# Reviewing a minibinder against a DUF3244 domain-containing protein

The target is a DUF3244 domain-containing protein from Bacteroidaceae.

Target sequence: MKKIFLLFMGLVLFSDYAFADKNIELKTNESPVSVSQNQIPINATQSSTAIDILFLKGAVYKVIVTGAEGIVYQNEITVKTFDTVIIDISQYKSGNYNIYFYDKEGNEITGDFVL

Starting binder sequence: SANLDKYSAKELQNFIVEVIRKLAYLLKQYNVDARAFRKHLRELGRLLKAFKEKADPATYQYFKDTYDELKKSFRRALKKQRAREAQQ

Computed backbone of the complex, before any changes:
Amino acid sequence: MKKIFLLFMGLVLFSDYAFADKNIELKTNESPVSVSQNQIPINATQSSTAIDILFLKGAVYKVIVTGAEGIVYQNEITVKTFDTVIIDISQYKSGNYNIYFYDKEGNEITGDFVL
Amino acid sequence: SANLDKYSAKELQNFIVEVIRKLAYLLKQYNVDARAFRKHLRELGRLLKAFKEKADPATYQYFKDTYDELKKSFRRALKKQRAREAQQ
């Protein structure tokens, strides 16, 4: 069993947060000459009550969340660089979910999370 | 310890994004906490220095440009705050 007490950044994350936010890994749809996954301009994290979405660049996005029952969230948002958007998930049923971001250029960014 | 050489590029990138979140939060406040912002900006600078040694150049440049944009956003936010204070 490995102890992770040695990581300075890990210790900061432990001490400063009462709950464990989980990163939602985002992916882009790629053509054969596609953009690197390391340059996706959105970061998303999940808590027990919310998806916290940080936008690293300004854009207009259509945001869709789907679960077992279909679409549970859909909105078109205009965001500025470094805006955050919160999706309240406190009333969502347990299960598997997908989140989608569509920009005006037709790019799709996707992720999934579990409740 | 501040020994960042032991972390992978992916781990460093995760830390970079976490610090960017803190900085973005500070920029959204009505009054910018300049001391806290500068502290976290220095932390981000140290992370980027270590990241440069391990990341592909394009990914490094992407986050370096983000760092530069944070500095610009901070200066703009301070200017707006000082203008508000000068009016009332």

All structures and binding effects described here are computed predictions, not measurements.

## Design 1: Ile20 to Tyr

Carrying Ile20 to Tyr in the binder, the modelled complex appears less stable than the starting one, which remains the running best. Ile20 only grazes the target's Leu54, Leu56 and Phe82. Tyrosine packs against the last two, but the binder shifts and its Glu69 leaves Phe82, suggesting that the ring fits at the expense of contact elsewhere.

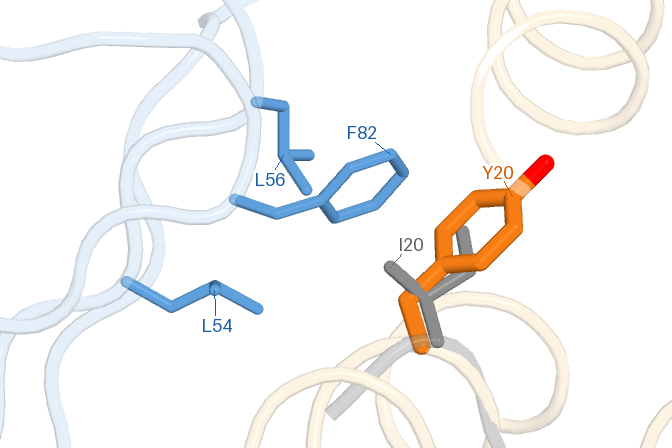
Ile20 to Tyr, with the old side chain in gray, the new one in orange, and target Leu54, Leu56 and Phe82 in blue. In every panel, a dashed line is a polar contact in that particular model; only those that persist from model to model count as bonds in the text.

## Design 2: Arg21 to Glu

Arg21 to Glu seems to diminish predicted affinity sharply. Arginine forms a salt bridge with target Asp52, hydrogen-bonds to Asn43 and to the backbones of both residues, and rests against Leu54. With glutamate, the binder cannot be placed reliably. A shorter, acidic side chain cannot donate those bonds and probably repels Asp52.

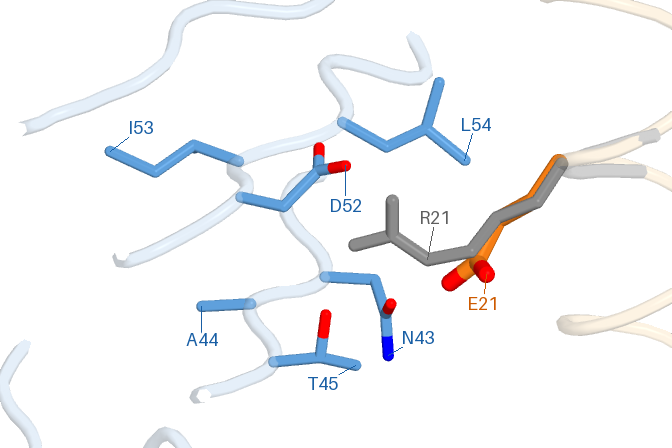
Arg21 to Glu, laid onto the earlier pose, with target Asn43, Ala44, Thr45, Asp52, Ile53 and Leu54.

## Design 3: Leu27 to Arg

The Leu27 to Arg variant is predicted to bind worse. Leucine brushes target Phe82, whereas arginine finds no lasting partner and the binder moves. A long, charged side chain may be unwelcome beside this aromatic patch.

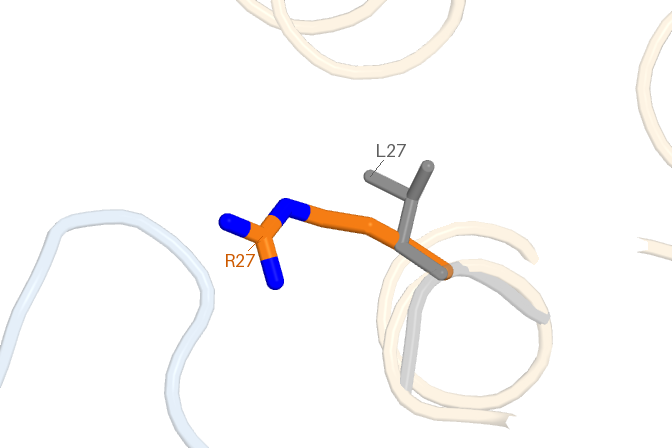
Leu27 to Arg, with the old binder laid onto the new pose and no target residue close enough to draw.

## Design 4: Gln13 to Thr

With Gln13 to Thr, the computed complex looks far less stable than the running best. Glutamine makes only glancing contact with target Asn38, yet the variant has no dependable binding position. That contact does not explain so large a loss, though beta-branched threonine might unsettle the binder's first helix.

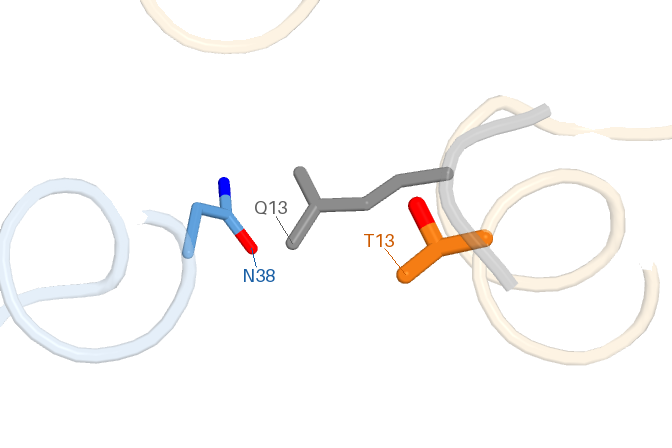
Gln13 to Thr beside target Asn38.

## Design 5: Phe15 to Leu, Tyr62 to Leu and Ser73 to Met

Together, these mutations seem to lower predicted affinity. Binder Leu62 keeps tyrosine's contact with target Gln39 and adds Leu56, while Met73 presses on target Phe82, which serine only skims. Binder position 15, previously free, brushes target Phe5, and in the shifted pose binder Ala58 meets Gln39. These added contacts do not account for the loss, and no single mutation can be blamed.

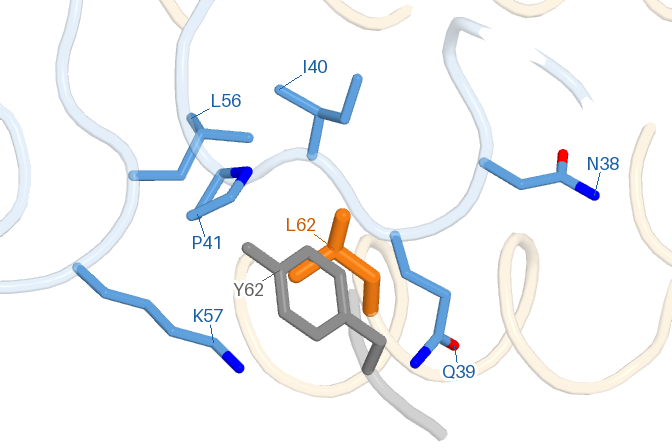
Tyr62 to Leu among target Asn38, Gln39, Ile40, Pro41, Leu56 and Lys57.

## Design 6: Val17 to Met

The Val17 to Met variant is expected to bind better and becomes the running best. Valine packs against target Asn43. As the pose adjusts, methionine keeps that contact and reaches target Leu56 too. Its longer, flexible, nonpolar side chain plausibly fills space that valine cannot.

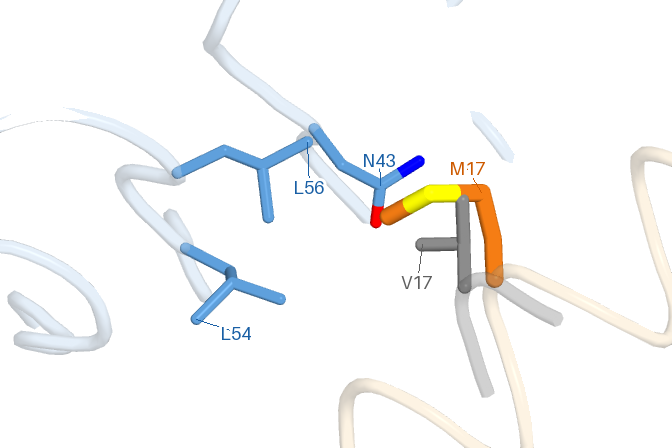
Val17 to Met with target Asn43, Leu54 and Leu56.

## Design 7: Lys28 to Asn, Lys64 to Arg and Glu69 to Asp

Carrying these mutations, the modelled complex appears more stable than the running best, and all three go forward. The pose shifts, and binder position 28 trades a hydrogen bond to target Thr84 for one to the backbone of Phe82. Binder Asp69 lies against Phe82 as glutamate does, and position 64 stays out of steady contact. The new bond is a plausible contributor, but its effect is not isolated.

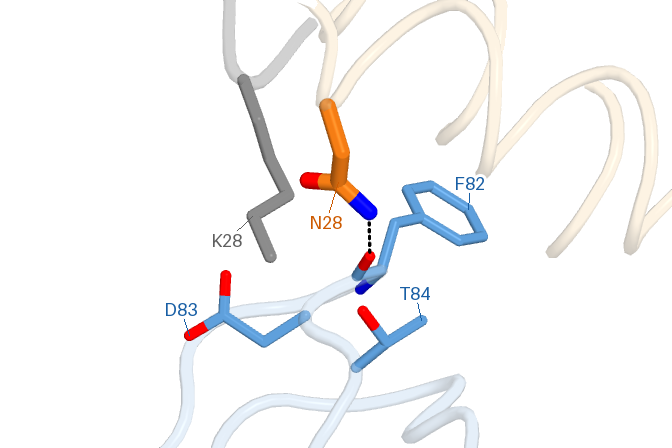
Lys28 to Asn with target Phe82, Asp83 and Thr84.

## Design 8: Leu27 to Ser, Asp56 to Glu and Leu70 to Val

This combination seems to cut predicted affinity severely. Both binder leucines pack against target Phe82; Ser27 loses that contact, while the smaller Val70 keeps it. Binder position 56 has no steady partner either way. Thinner nonpolar cover around Phe82 may be the cause, even though the displaced binder brings its Tyr62 onto target Leu56.

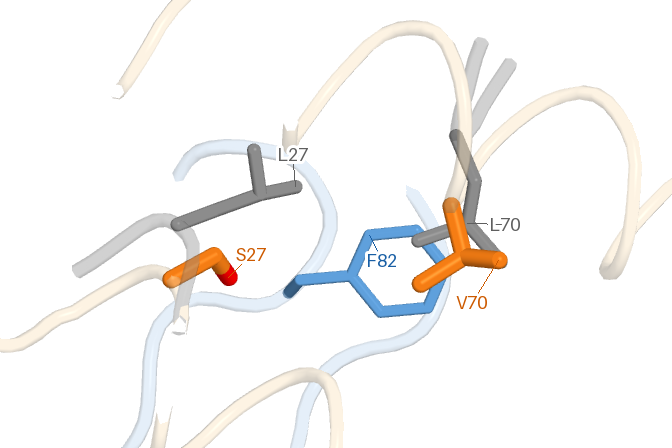
Leu70 to Val and Leu27 to Ser with target Phe82.

## Design 9: Glu18 to Lys

The Glu18 to Lys variant is predicted to bind about equally well and is not kept. Neither side chain engages the target steadily, which probably explains why reversing the charge matters little. Binder Tyr62 gains contact with target Leu56 without evident benefit.

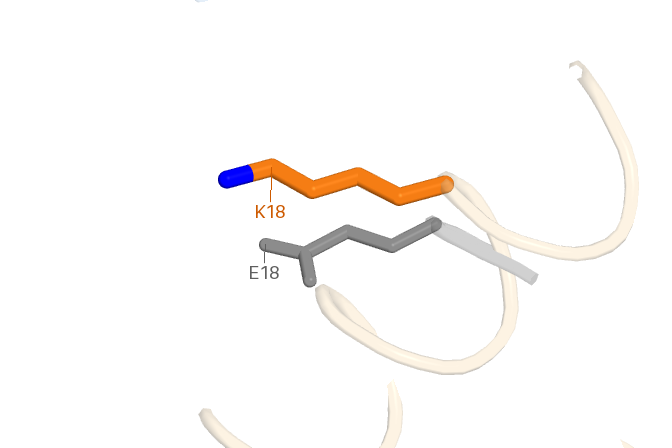
Glu18 to Lys, with no target residue near enough to draw.

## Design 10: Met17 to Glu

With Met17 to Glu, the computed complex appears much less stable than the running best. Packing against target Asn43 and Leu56 gives way to faint contact with target Asn23 and Asn43, and the binder moves. Taken with the valine result, this suggests a site that rewards nonpolar reach and tolerates a carboxylate poorly.

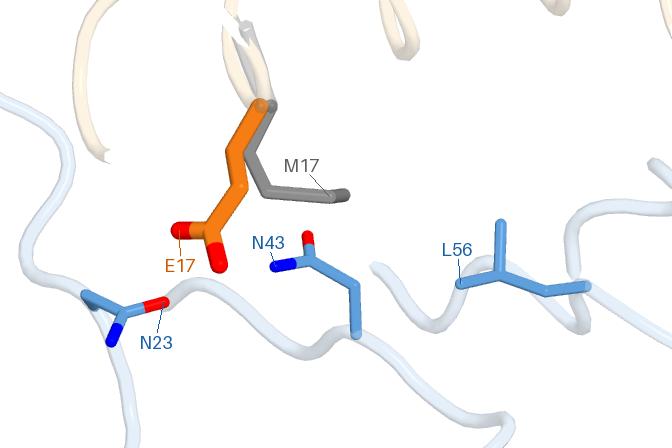
Met17 to Glu with target Asn23, Asn43 and Leu56.

## Design 11: Asn28 to His, Ala58 to Phe and Thr66 to Ser

These mutations seem to diminish modelled affinity greatly. Binder His28 retains the backbone hydrogen bond to target Phe82 and adds packing against Asp83, while binder Phe58 firms up alanine's light contact with target Gln39. However, binder Ser66 only skims Phe82, where threonine packs. The pose also changes, taking binder Ala24 off target Leu54 and binder Ser73 off Phe82. These losses may outweigh the gains, though each mutation's share is unknown.

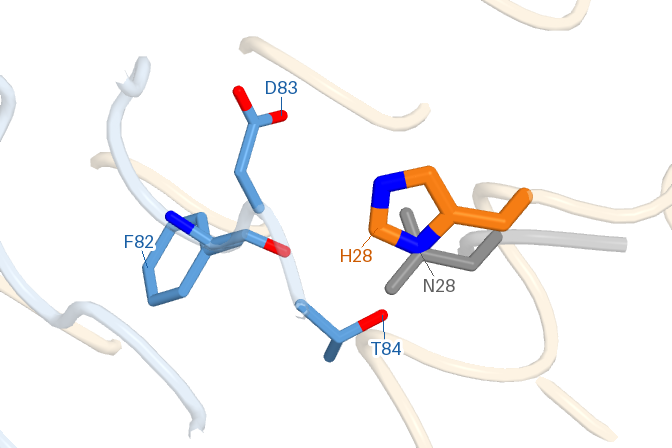
Asn28 to His with target Phe82, Asp83 and Thr84.

## Design 12: Asp5 to Glu

The Asp5 to Glu variant is expected to bind about as well as the running best, which stays in place. The pose shifts, but this binder loop position keeps its charge and has no lasting target contact in either form.

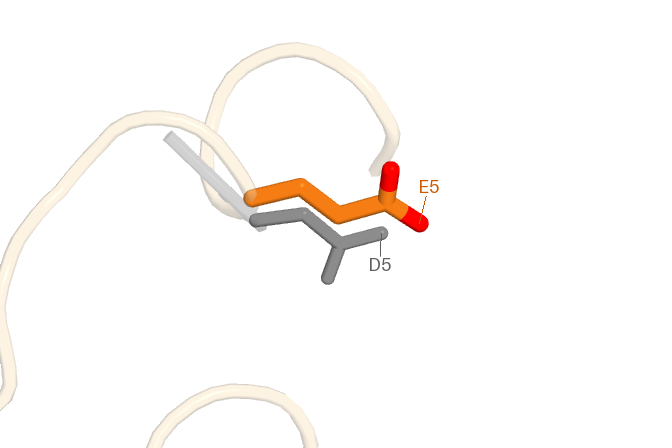
Asp5 to Glu, with no target residue within drawing range.

## Design 13: Asn28 to Trp

Carrying Asn28 to Trp, the predicted complex looks far less stable. The hydrogen bond to the backbone of target Phe82 disappears, the binder moves, and tryptophan merely grazes Phe82 and Thr84. The bulky ring probably cannot reproduce the hydrogen bonding that lysine, asparagine and histidine each achieve here.

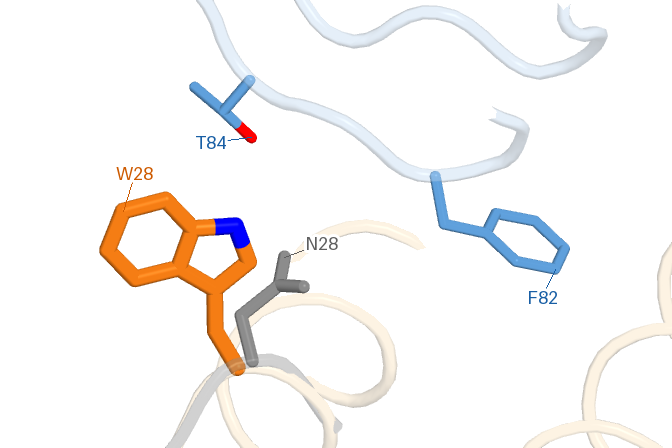
Asn28 to Trp with target Phe82 and Thr84, the old binder laid onto the new pose.

## Design 14: Tyr62 to Phe

Tyr62 to Phe seems to enhance predicted affinity, giving a new running best. Tyrosine packs against target Gln39 and hydrogen-bonds to the backbone of Ile40. Phenylalanine gives up that bond but nestles against target Gln39, Ile40, Pro41 and Leu56, and the adjusted pose brings binder Phe15 onto target Phe14. Losing the hydroxyl may let the ring settle more closely into this largely nonpolar site.

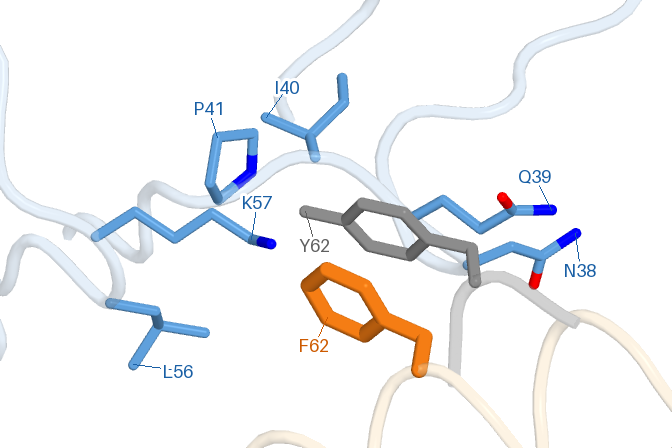
Tyr62 to Phe among target Asn38, Gln39, Ile40, Pro41, Leu56 and Lys57.

## Design 15: Ser1 to Tyr, Lys6 to Tyr and His40 to Gln

This variant is predicted to bind about equally well and is not carried forward. Binder loop positions 1 and 6 lack steady partners before and after, and binder Gln40 loses histidine's faint contact with target Leu13. Binder Phe15 leaves target Phe14 as the pose moves, suggesting that this pairing contributes little.

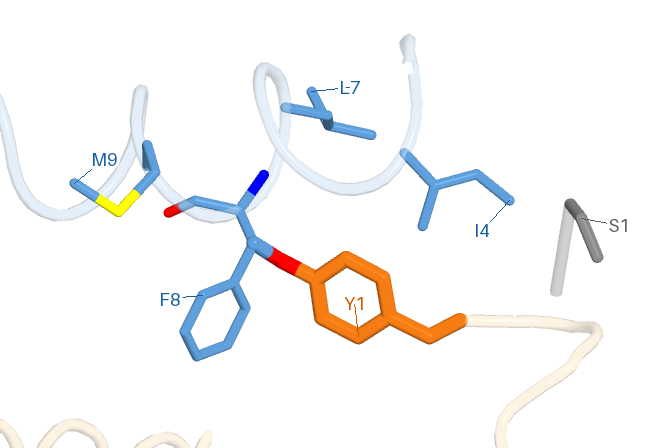
Ser1 to Tyr with target Ile4, Leu7, Phe8 and Met9, the old binder laid onto the new pose.

## Design 16: Phe15 to Val, Leu27 to Ala and Lys39 to Arg

With these mutations, the modelled complex appears about as stable as the running best, which is retained. The pose shifts, and binder position 15 exchanges packing against target Leu11 and Phe14 for light contact with Met9 and Val12. Binder Ala27 loses leucine's hold on target Phe82, while binder position 39 remains unengaged. Leu27 thus looks dispensable here, so the loss in design 8 may owe more to Val70 or to serine itself.

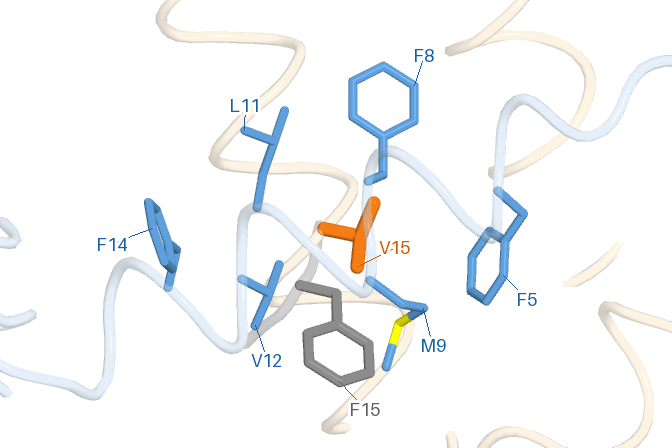
Phe15 to Val with target Phe5, Phe8, Met9, Leu11, Val12 and Phe14.

## Design 17: Lys39 to Pro

Lys39 to Pro seems to leave predicted affinity intact and is not kept. Neither residue holds a target contact from this site in the binder's second helix, although the pose shifts and binder Phe15 again leaves target Phe14. Proline usually disrupts helices, so this tolerance deserves caution.

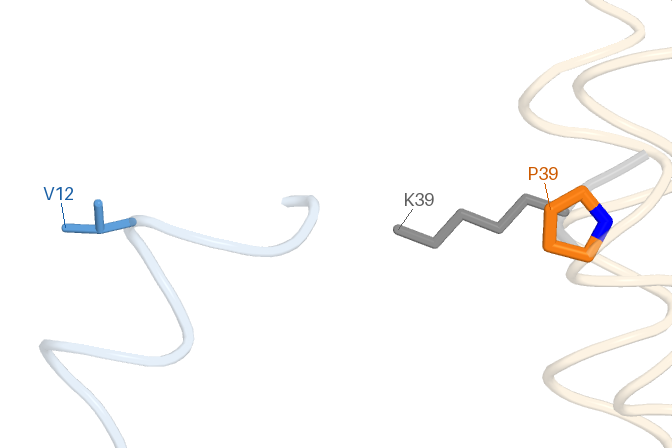
Lys39 to Pro near target Val12.

## The final design

The best design overall is design 14, which is predicted to bind far better than the starting binder. It carries Val17 to Met, Lys28 to Asn, Tyr62 to Phe, Lys64 to Arg and Glu69 to Asp.

Final binder sequence: SANLDKYSAKELQNFIMEVIRKLAYLLNQYNVDARAFRKHLRELGRLLKAFKEKADPATYQFFRDTYDDLKKSFRRALKKQRAREAQQ

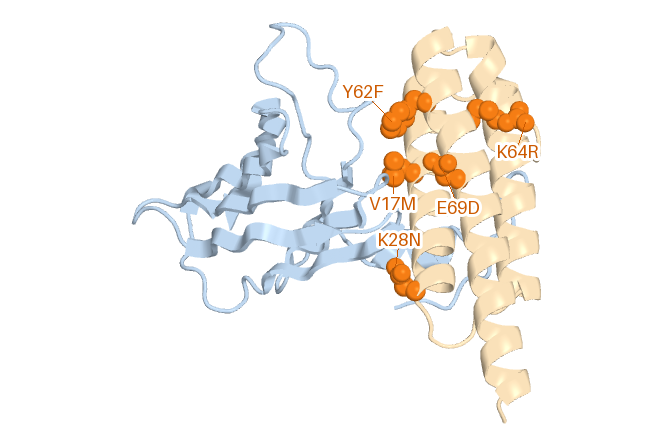
The whole final complex, with the target in pale blue, the binder in pale orange and side chains that differ from the start as orange spheres.

## What this target wants from a binder

The predictions favor an interface built on the binder's first and third helices. Arg21 supplies the polar anchor to target Asn43 and Asp52. Binder position 17 does best with a long nonpolar side chain, methionine, against Asn43, although its contact with target Leu56 does not persist in the final complex. Binder position 62 favors phenylalanine over tyrosine against target Gln39, Ile40, Pro41 and Leu56.

Target Phe82 is surrounded by binder Ala24, Leu27, Thr66, Asp69, Leu70 and Ser73, with the compact, polar Asn28 bonding to its backbone. Keeping Thr66 and Leu70 looks prudent, though the evidence comes only from combined mutations. Binder Gln13 is also worth keeping, for reasons its contacts do not reveal.

On the binder, the predictions disfavor glutamate at 17 or 21, threonine at 13, tyrosine at 20, arginine at 27 and tryptophan at 28. Positions 1, 5, 6, 18, 39 and 40 appear tolerant of the changes tried, and packing near the target's N terminus seems to add little. Extra contacts alone do not ensure better predicted binding, especially when they come at the cost of packing around Phe82.